The target is a CdiI immunity protein domain-containing protein from Nocardioides, and the sequence used here may represent just one domain of it. Its binding site consists mostly of loops, with some helical surface, and mixes acidic side chains with aromatic ones. The binder is a nanobody (VHH) of 122 residues, examined as a ranked series of variants. All structures and binding effects described here are computed predictions, not experimental findings.

The target sequence is: MEAVKYLMGAYFHQDWDIDGGLVSDTVSAFLRERRELVMATVDQIGALLEVDLPEGGLDAQLEEWGCQYYAGETDDAYRAWLKDIRDQMRSFLSTSAAS

The starting binder is: EVQLVESGGGLVQPGGSLTLSCAASGSSFRIHRMAWYRQAPGKKRELVAGILHTGAEHYMDSVKGRFTISRDNAKNSVYLQMNSLRAEDTAVYYCAARVIPEGRPISLSKYWGQGTLVTVSS

A model of the two together, with the target as the first chain:
């Protein structure tokens, strides 16, 4: 889960929204990383969404990795958020594929 | 700003029990989650148990069945009941709160108490 950990700690840190930030802006900044890292992040988000955690466990894991984004009151809100950012990354990867 | 005050630490024999308490005070925040962490000498701080504003609880595996987290929302307080204590539970225990500050509704801030020492020794 190193790629997801990096995304949370480096991009969704305590000041992630200081620049007037939408989540999509923060993800767009991350998309400037190496393509291999973005691809690994997509895969690892998928794996994270499959982990069976007690309620609050996903929230706690993301916090441990440095996430300061508030998605909502439940882990399902965080799952929906993770799906949304993964979709943005997938869209980027599909439109930026090598010719 | 949030201030957290822990109490209830002390010296106890193996198999004994302790109750830790943490009261949150301050203004201009809404509590999302309260939690207990612990740090033994030479080790990383680790999450012991947490409770969401909704009442959902989560525990580390090594304390499940022995520790119980609970809350009193009227007092902005959280409690950790520790039963069947073992030597490996010896640590400084920290209360933490994740809050939604006024004016930043999609962001969280984290606050820590000063810690309370629990020593489990014969």
């Amino acid at each position: 889960m190193e790629a997801v950990k990096y995304l949370m700690g480096a991009y969704f840190h305590q000041d992630w929204d200081i620049d007037g930030g939408l989540v999509s802006d923060t993800v767009s900044a991350f998309l400037r990383e190496r393509r291999e890292l973005v691809m690994a992040t997509v895969d690892q988000i998928g794996a994270l969404l499959e982990v069976d955690l007690p309620e609050g466990g996903l929230d706690a894991q993301l916090e441990e990795w440095g996430c300061q984004y508030y998605a909502g009151e439940t882990d399902d809100a965080y799952r929906a958020w993770l799906k949304d950012i993964r979709d943005q990354m997938r869209s980027f990867l599909s439109t930026s594929a090598a010719s | 700003e949030v201030q957290l005050v822990e109490s209830g630490g002390g010296l106890v024999q193996p198999g004994g029990s302790l109750t830790l308490s943490c009261a949150a005070s301050g203004s201009s925040f809404r509590i999302h989650r309260m939690a207990w962490y612990r740090q033994a000498p030479g080790k990383k701080r680790e999450l012991v148990a947490g409770i969401l504003h909704t009442g959902a609880e989560h525990y580390m595996d090594s304390v499940k069945g022995r520790f119980t987290i609970s809350r009193d929302n009227a007092k902005n307080s959280v409690y950790l009941q520790m039963n069947s204590l073992r030597a490996e539970d010896t640590a400084v225990y920290y209360c933490a709160a994740r809050v939604i500050p006024e004016g930043r509704p999609i962001s969280l801030s984290k606050y820590w108490g000063q810690g309370t020492l629990v020593t489990v020794s014969s």

Residues are numbered sequentially along each chain, not by an antibody scheme. At the start, the binder's CDR1 meets target D59, A60, E63, Y70 and E73, while CDR2 rests against target E55 and G56. CDR3 reaches from target E63 across C67 to Y70 and on to Q14, W16 and D17. Each round compares one substitution with the baseline, the best design so far.

The first round tests I100->L in CDR3, and as a result predicted affinity toward the target is neither gained nor lost. Leucine lies against target Y70 as isoleucine does, which seems a fair exchange between nonpolar side chains of equal size. Elsewhere, binder R30 gains a hydrogen bond to Y70, binder Y37 switches its hydrogen bond from target E63 to E64, and binder H58 leaves target G56. The baseline stays as it is.

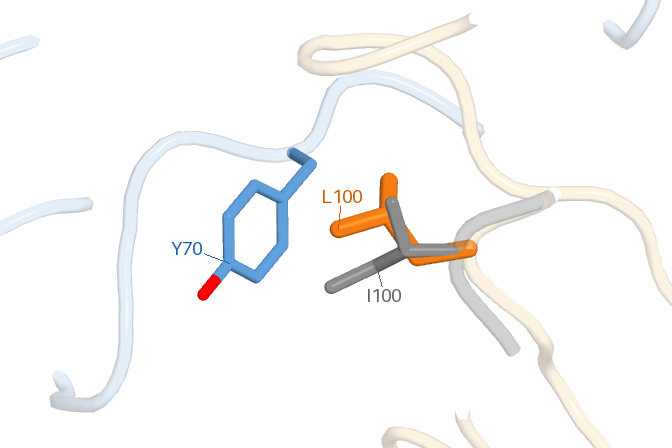
The I100->L substitution beside target Y70, with the old side chain in gray, the new one in orange and the target in blue. Throughout, dashed lines are the polar contacts of just the one model drawn; a bond that most other predictions lack is treated as absent in the text.

With H58->N in CDR2, predicted engagement of the target wanes. The histidine rests on target G56, whereas the asparagine variant cannot be placed reliably. Glycine offers no side chain, only a patch of backbone, and a small polar amide may cover it poorly. Histidine stays.

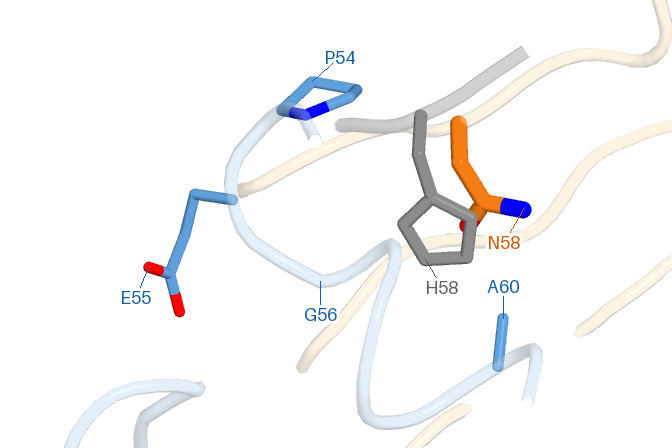
H58->N near target P54, E55, G56 and A60.

Introduced at the same position, H58->V gives a predicted affinity that is improved. Valine contacts target G56 just as histidine does, so the partner is unchanged. A plausible reading is that a nonpolar side chain sheds its surrounding water more cheaply than histidine or asparagine when it meets this patch. V58 joins the baseline.

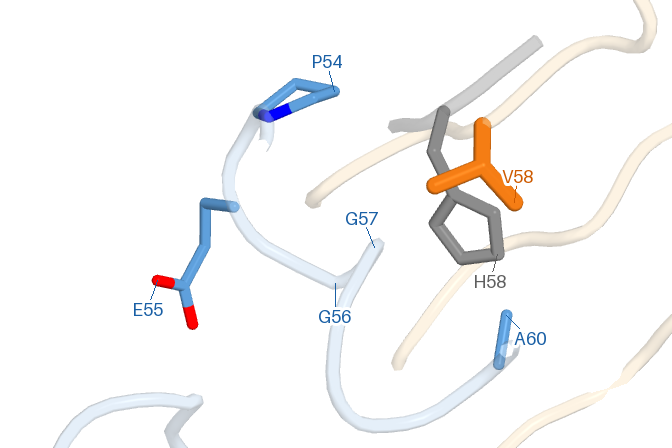
H58->V with target P54, E55, G56, G57 and A60.

The short version for R98->L in CDR3: likely no change in predicted binding. In the baseline, the arginine forms salt bridges with target D59 and E63 and hydrogen bonds to Q68 and the backbone of C67. Leucine retains only the packing against E63. The contacts do not explain why so much can go at so little cost, although the price of desolvating charged groups may offset what they contribute. R98 remains.

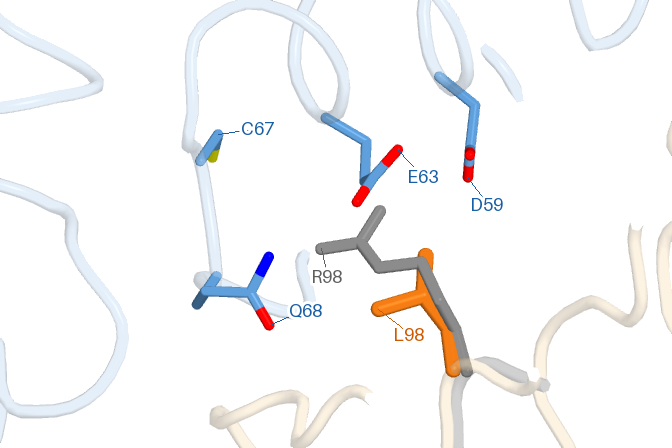
R98->L among target D59, E63, C67 and Q68.

The next round returns to I100->L, now alongside V58, and modelled affinity is again neither gained nor lost. The contact with target Y70 survives, binder R30 again finds a hydrogen bond to that tyrosine, and binder L108 loses touch with target Y69. The two isomers appear interchangeable on either background, and the baseline keeps isoleucine.

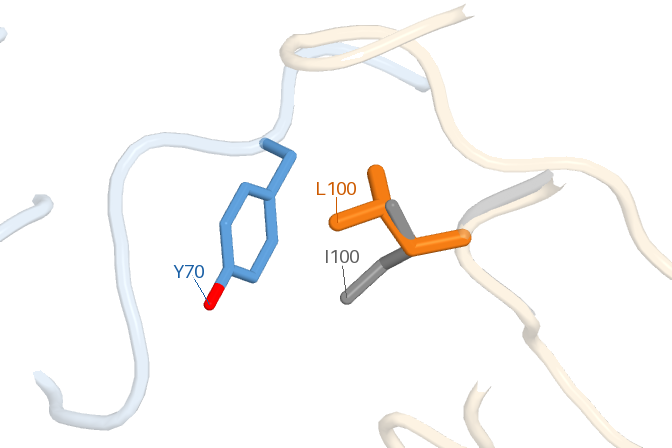
I100->L beside target Y70.

In the R104->L variant, also altered in CDR3, predicted engagement of the target wanes sharply. The baseline arginine makes a salt bridge with target D17. Leucine is shorter and uncharged, and the variant has no dependable bound arrangement. This suggests that the charge pair with D17 matters in a way that those of binder R98 do not. The substitution is set aside.

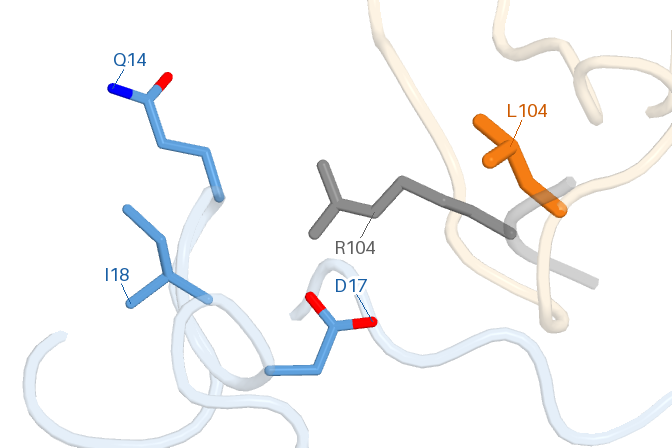
R104->L, overlaid on the baseline pose, with target Q14, D17 and I18.

Placed in CDR2, A56->R gives a computed affinity that is severely compromised. The alanine methyl group sits against target E55. An arginine might seem a natural partner for that glutamate, yet no convincing complex emerges. The likely difficulty is space, since a complementary charge is of little use if the side chain cannot fit. Alanine is retained.

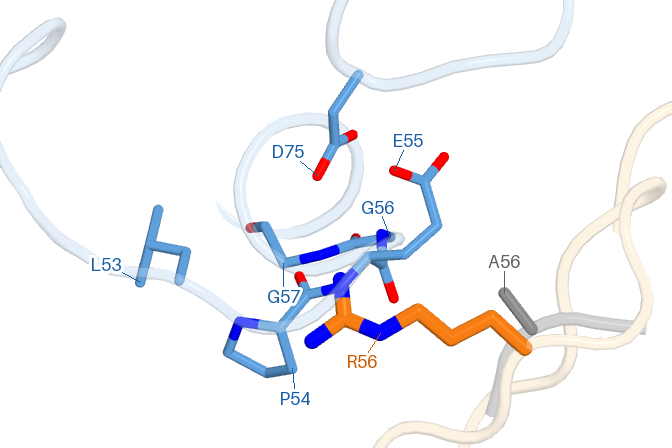
A56->R, overlaid on the baseline pose, near target L53 to G57 and D75.

The short version for K110->Y in CDR3: much worse binding is expected. Lysine both lies along target E63 and pairs with its charge. Tyrosine replaces that flexible cation with a rigid, neutral ring, and the variant's position on the target is uncertain. Either the lost charge or the added bulk could be responsible. K110 stays.

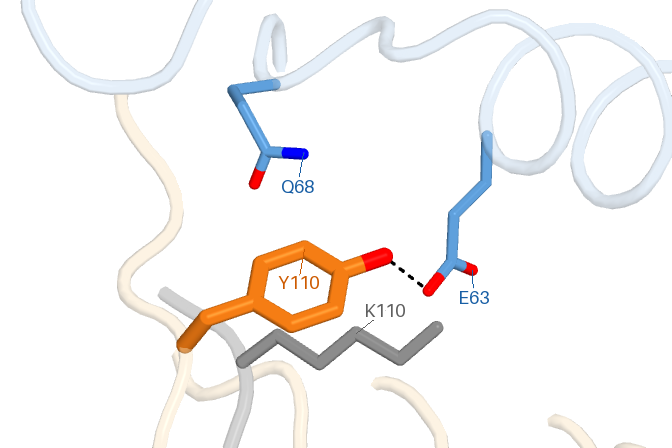
K110->Y beside target E63 and Q68.

As a result of A56->H, back in CDR2, a great deal of predicted affinity is lost. Alanine's contact with target E55 again gives way to a complex that cannot be modelled with confidence. Histidine and arginine differ in shape and usual charge, but both are far larger than alanine, which strengthens the inference that this position has little room. The baseline is unchanged.

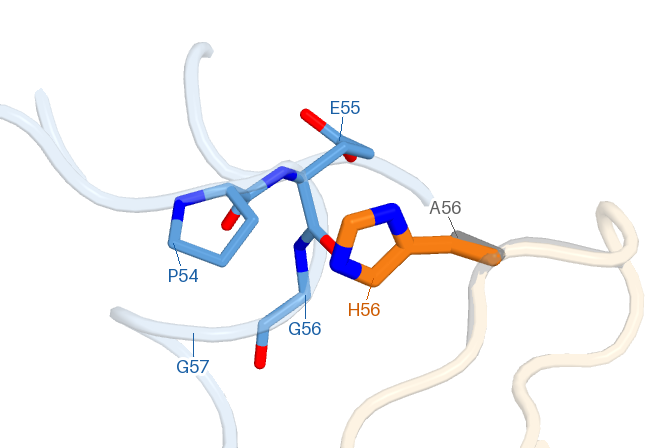
A56->H, overlaid on the baseline pose, with target P54, E55, G56 and G57.

With the neighboring substitution E57->A, modelled engagement of the target intensifies. Both the glutamate and the alanine only graze target E55, though binder L52 regains a contact with target G56 that it has in the starting design. Removing a negative charge near an acidic surface may relieve repulsion and let CDR2 settle more closely. A residue can apparently matter with almost no direct contact. A57 is carried forward with V58.

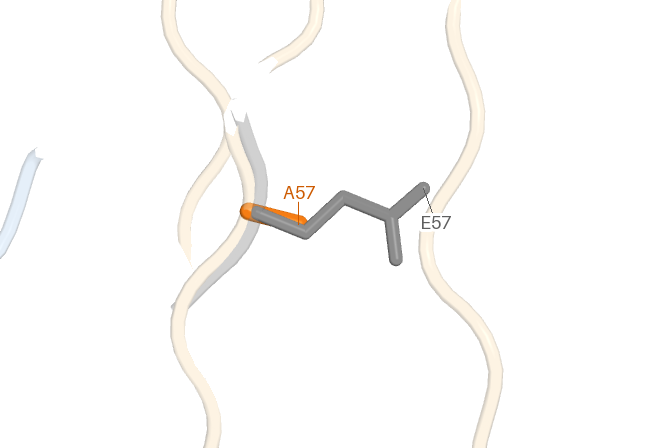
E57->A, with no target residue close enough to be drawn.

Introduced into CDR1, H32->Q gives a predicted affinity that is badly compromised. Histidine hydrogen bonds to target D59 and presses against both D59 and Y70. Glutamine keeps the hydrogen bond and the Y70 contact but loses the packing against D59. Farther away, binder Y37 loses its hydrogen bond to target E63, and binder S107 those to target W16 and D17, while binder H53 picks up target E73. The ring may therefore help seat the whole binder in a way that a flexible amide cannot. H32 is kept.

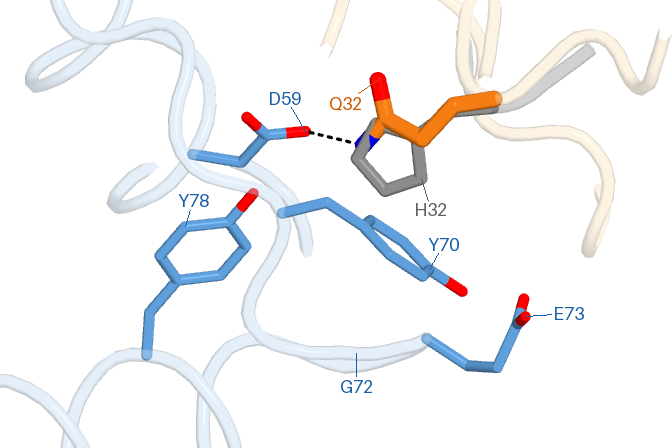
H32->Q among target D59, Y70, G72, E73 and Y78.

The short version for S107->R in CDR3: binding is predicted to be worse. The serine hydrogen bonds to target W16 and D17. Arginine reaches instead to the backbone of target Q14 and forms a salt bridge with D15, while binder R104 loses its own hydrogen bond to Q14. The new salt bridge seems not to repay the loss of the short-range bonds, and serine remains.

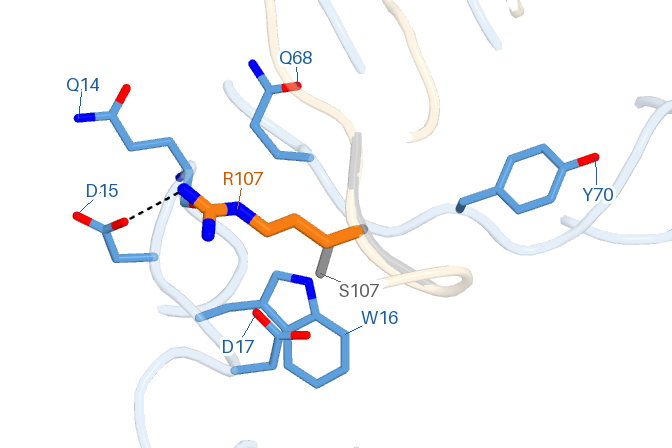
S107->R with target Q14 to D17, Q68 and Y70.

As a result of L52->R in CDR2, predicted affinity suffers a large loss. Leucine covers target G56, and the arginine variant finds no trustworthy placement. Although acidic target residues lie nearby, a long, charged side chain probably suits the immediate glycine patch poorly. The baseline keeps L52.

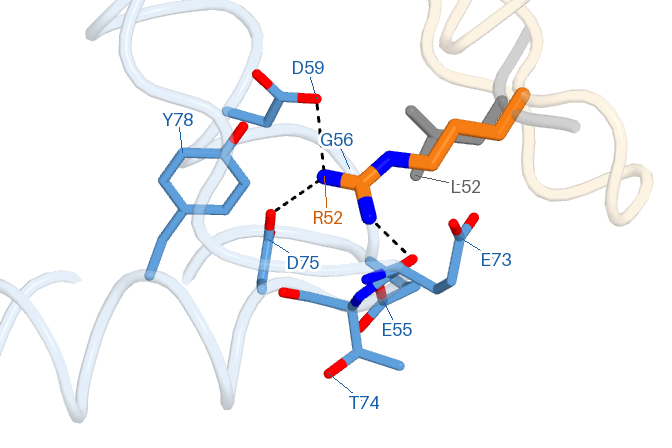
L52->R near target E55, G56, D59, E73 to D75 and Y78.

Engagement of the target by the CDR3 variant I100->K is predicted to wane steeply. Lysine still touches target Y70, but binder H32 no longer packs against target D59 and binder L108 parts from target Y69, while framework residue Y37 gains contacts with target E64. Since leucine is tolerated here, the likely fault is a charge placed where the aromatic ring is better served by a branched, nonpolar partner. Isoleucine stays.

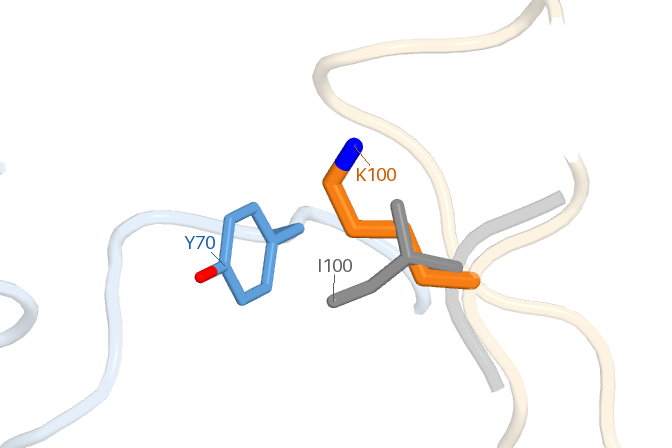
I100->K beside target Y70.

Introduced into the binder, S107->T gives a computed affinity that is essentially conserved. Threonine preserves the hydrogen bonds to target W16 and D17 and adds a contact with Q14, while binder I106 and L108 lose their packing against target Y69. Set beside the arginine result, this points to a small hydroxyl-bearing side chain as the useful feature. With no clear advantage for threonine, S107 remains.

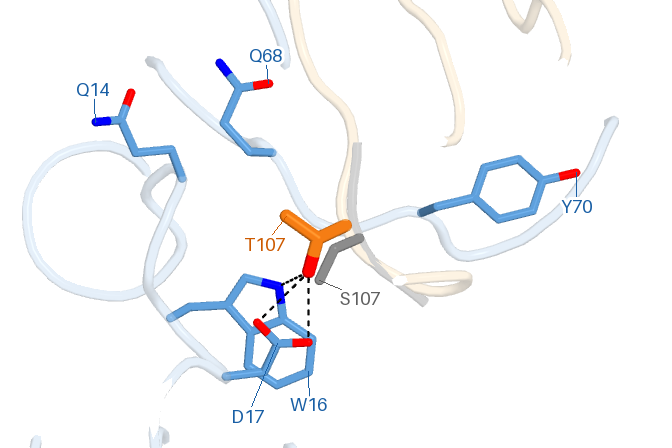
S107->T with target Q14, W16, D17, Q68 and Y70.

The short version for I106->H in CDR3: better binding is expected. Isoleucine nestles against target W16 and Y69, and its backbone hydrogen bonds to that of Y70. Histidine keeps all of this, adding a hydrogen bond from its own backbone to W16 and another between its side chain and the backbone of Y70. The imidazole ring plausibly succeeds because it can lie against aromatic neighbors while also satisfying a polar group. H106 enters the baseline.

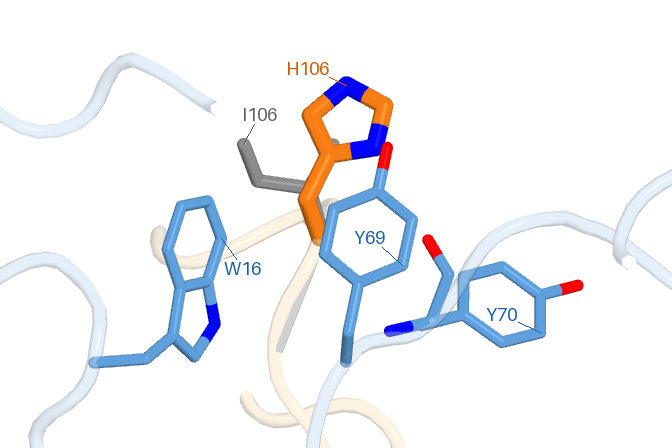
I106->H among target W16, Y69 and Y70.

As a result of V58->L in CDR2, predicted affinity is neither gained nor lost. Valine rests on target G56, whereas leucine only brushes G56, G57 and A60. Taken with the histidine and asparagine variants, this suggests that nonpolar character counts for more here than exact fit. Valine is retained.

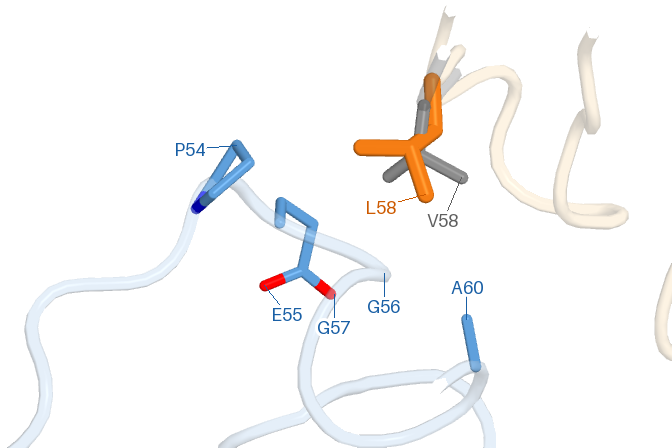
V58->L near target P54, E55, G56, G57 and A60.

The best design of the series carries H58->V, E57->A and I106->H. It is predicted to bind far better than the starting design, and its modelled interface is of moderate confidence.

Its sequence is: EVQLVESGGGLVQPGGSLTLSCAASGSSFRIHRMAWYRQAPGKKRELVAGILHTGAAVYMDSVKGRFTISRDNAKNSVYLQMNSLRAEDTAVYYCAARVIPEGRPHSLSKYWGQGTLVTVSS

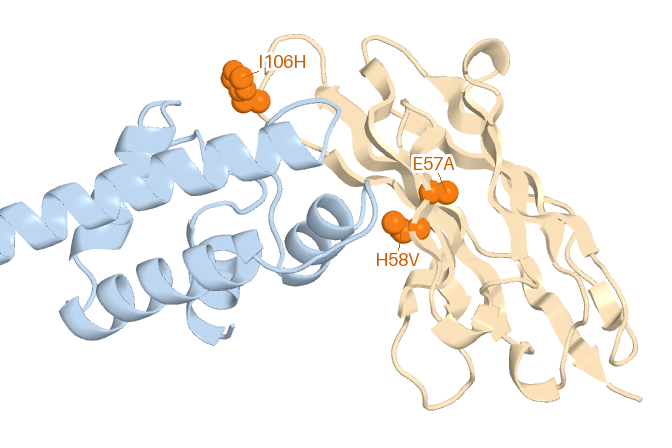
The whole final complex, with the target in pale blue, the binder in pale orange and the side chains that differ from the start as orange spheres.

Against this target, the predictions favor positive charge at particular places: binder R104 opposite target D17, and binder K110 opposite target E63. Binder R98 also meets E63 but can give way to leucine. Around target W16, Y69 and Y70, they favor a binder with histidine at 106, isoleucine or leucine at 100, and serine or threonine at 107, together with H32 spanning target D59 and Y70. Binder R33, Y37 and L108 also contact the target, though no round tests them. Facing target E55 and G56, CDR2 does best with nonpolar side chains: leucine at 52, alanine at 56 and 57, and valine or leucine at 58.

The predictions disfavor bulk at binder position 56, an acid at 57, an amide at 32 or 58, and replacement of R104 by leucine or K110 by tyrosine. They also disfavor adding positive charge merely because the site is acidic, since the new cations at 52, 56, 100 and 107 all weaken modelled binding.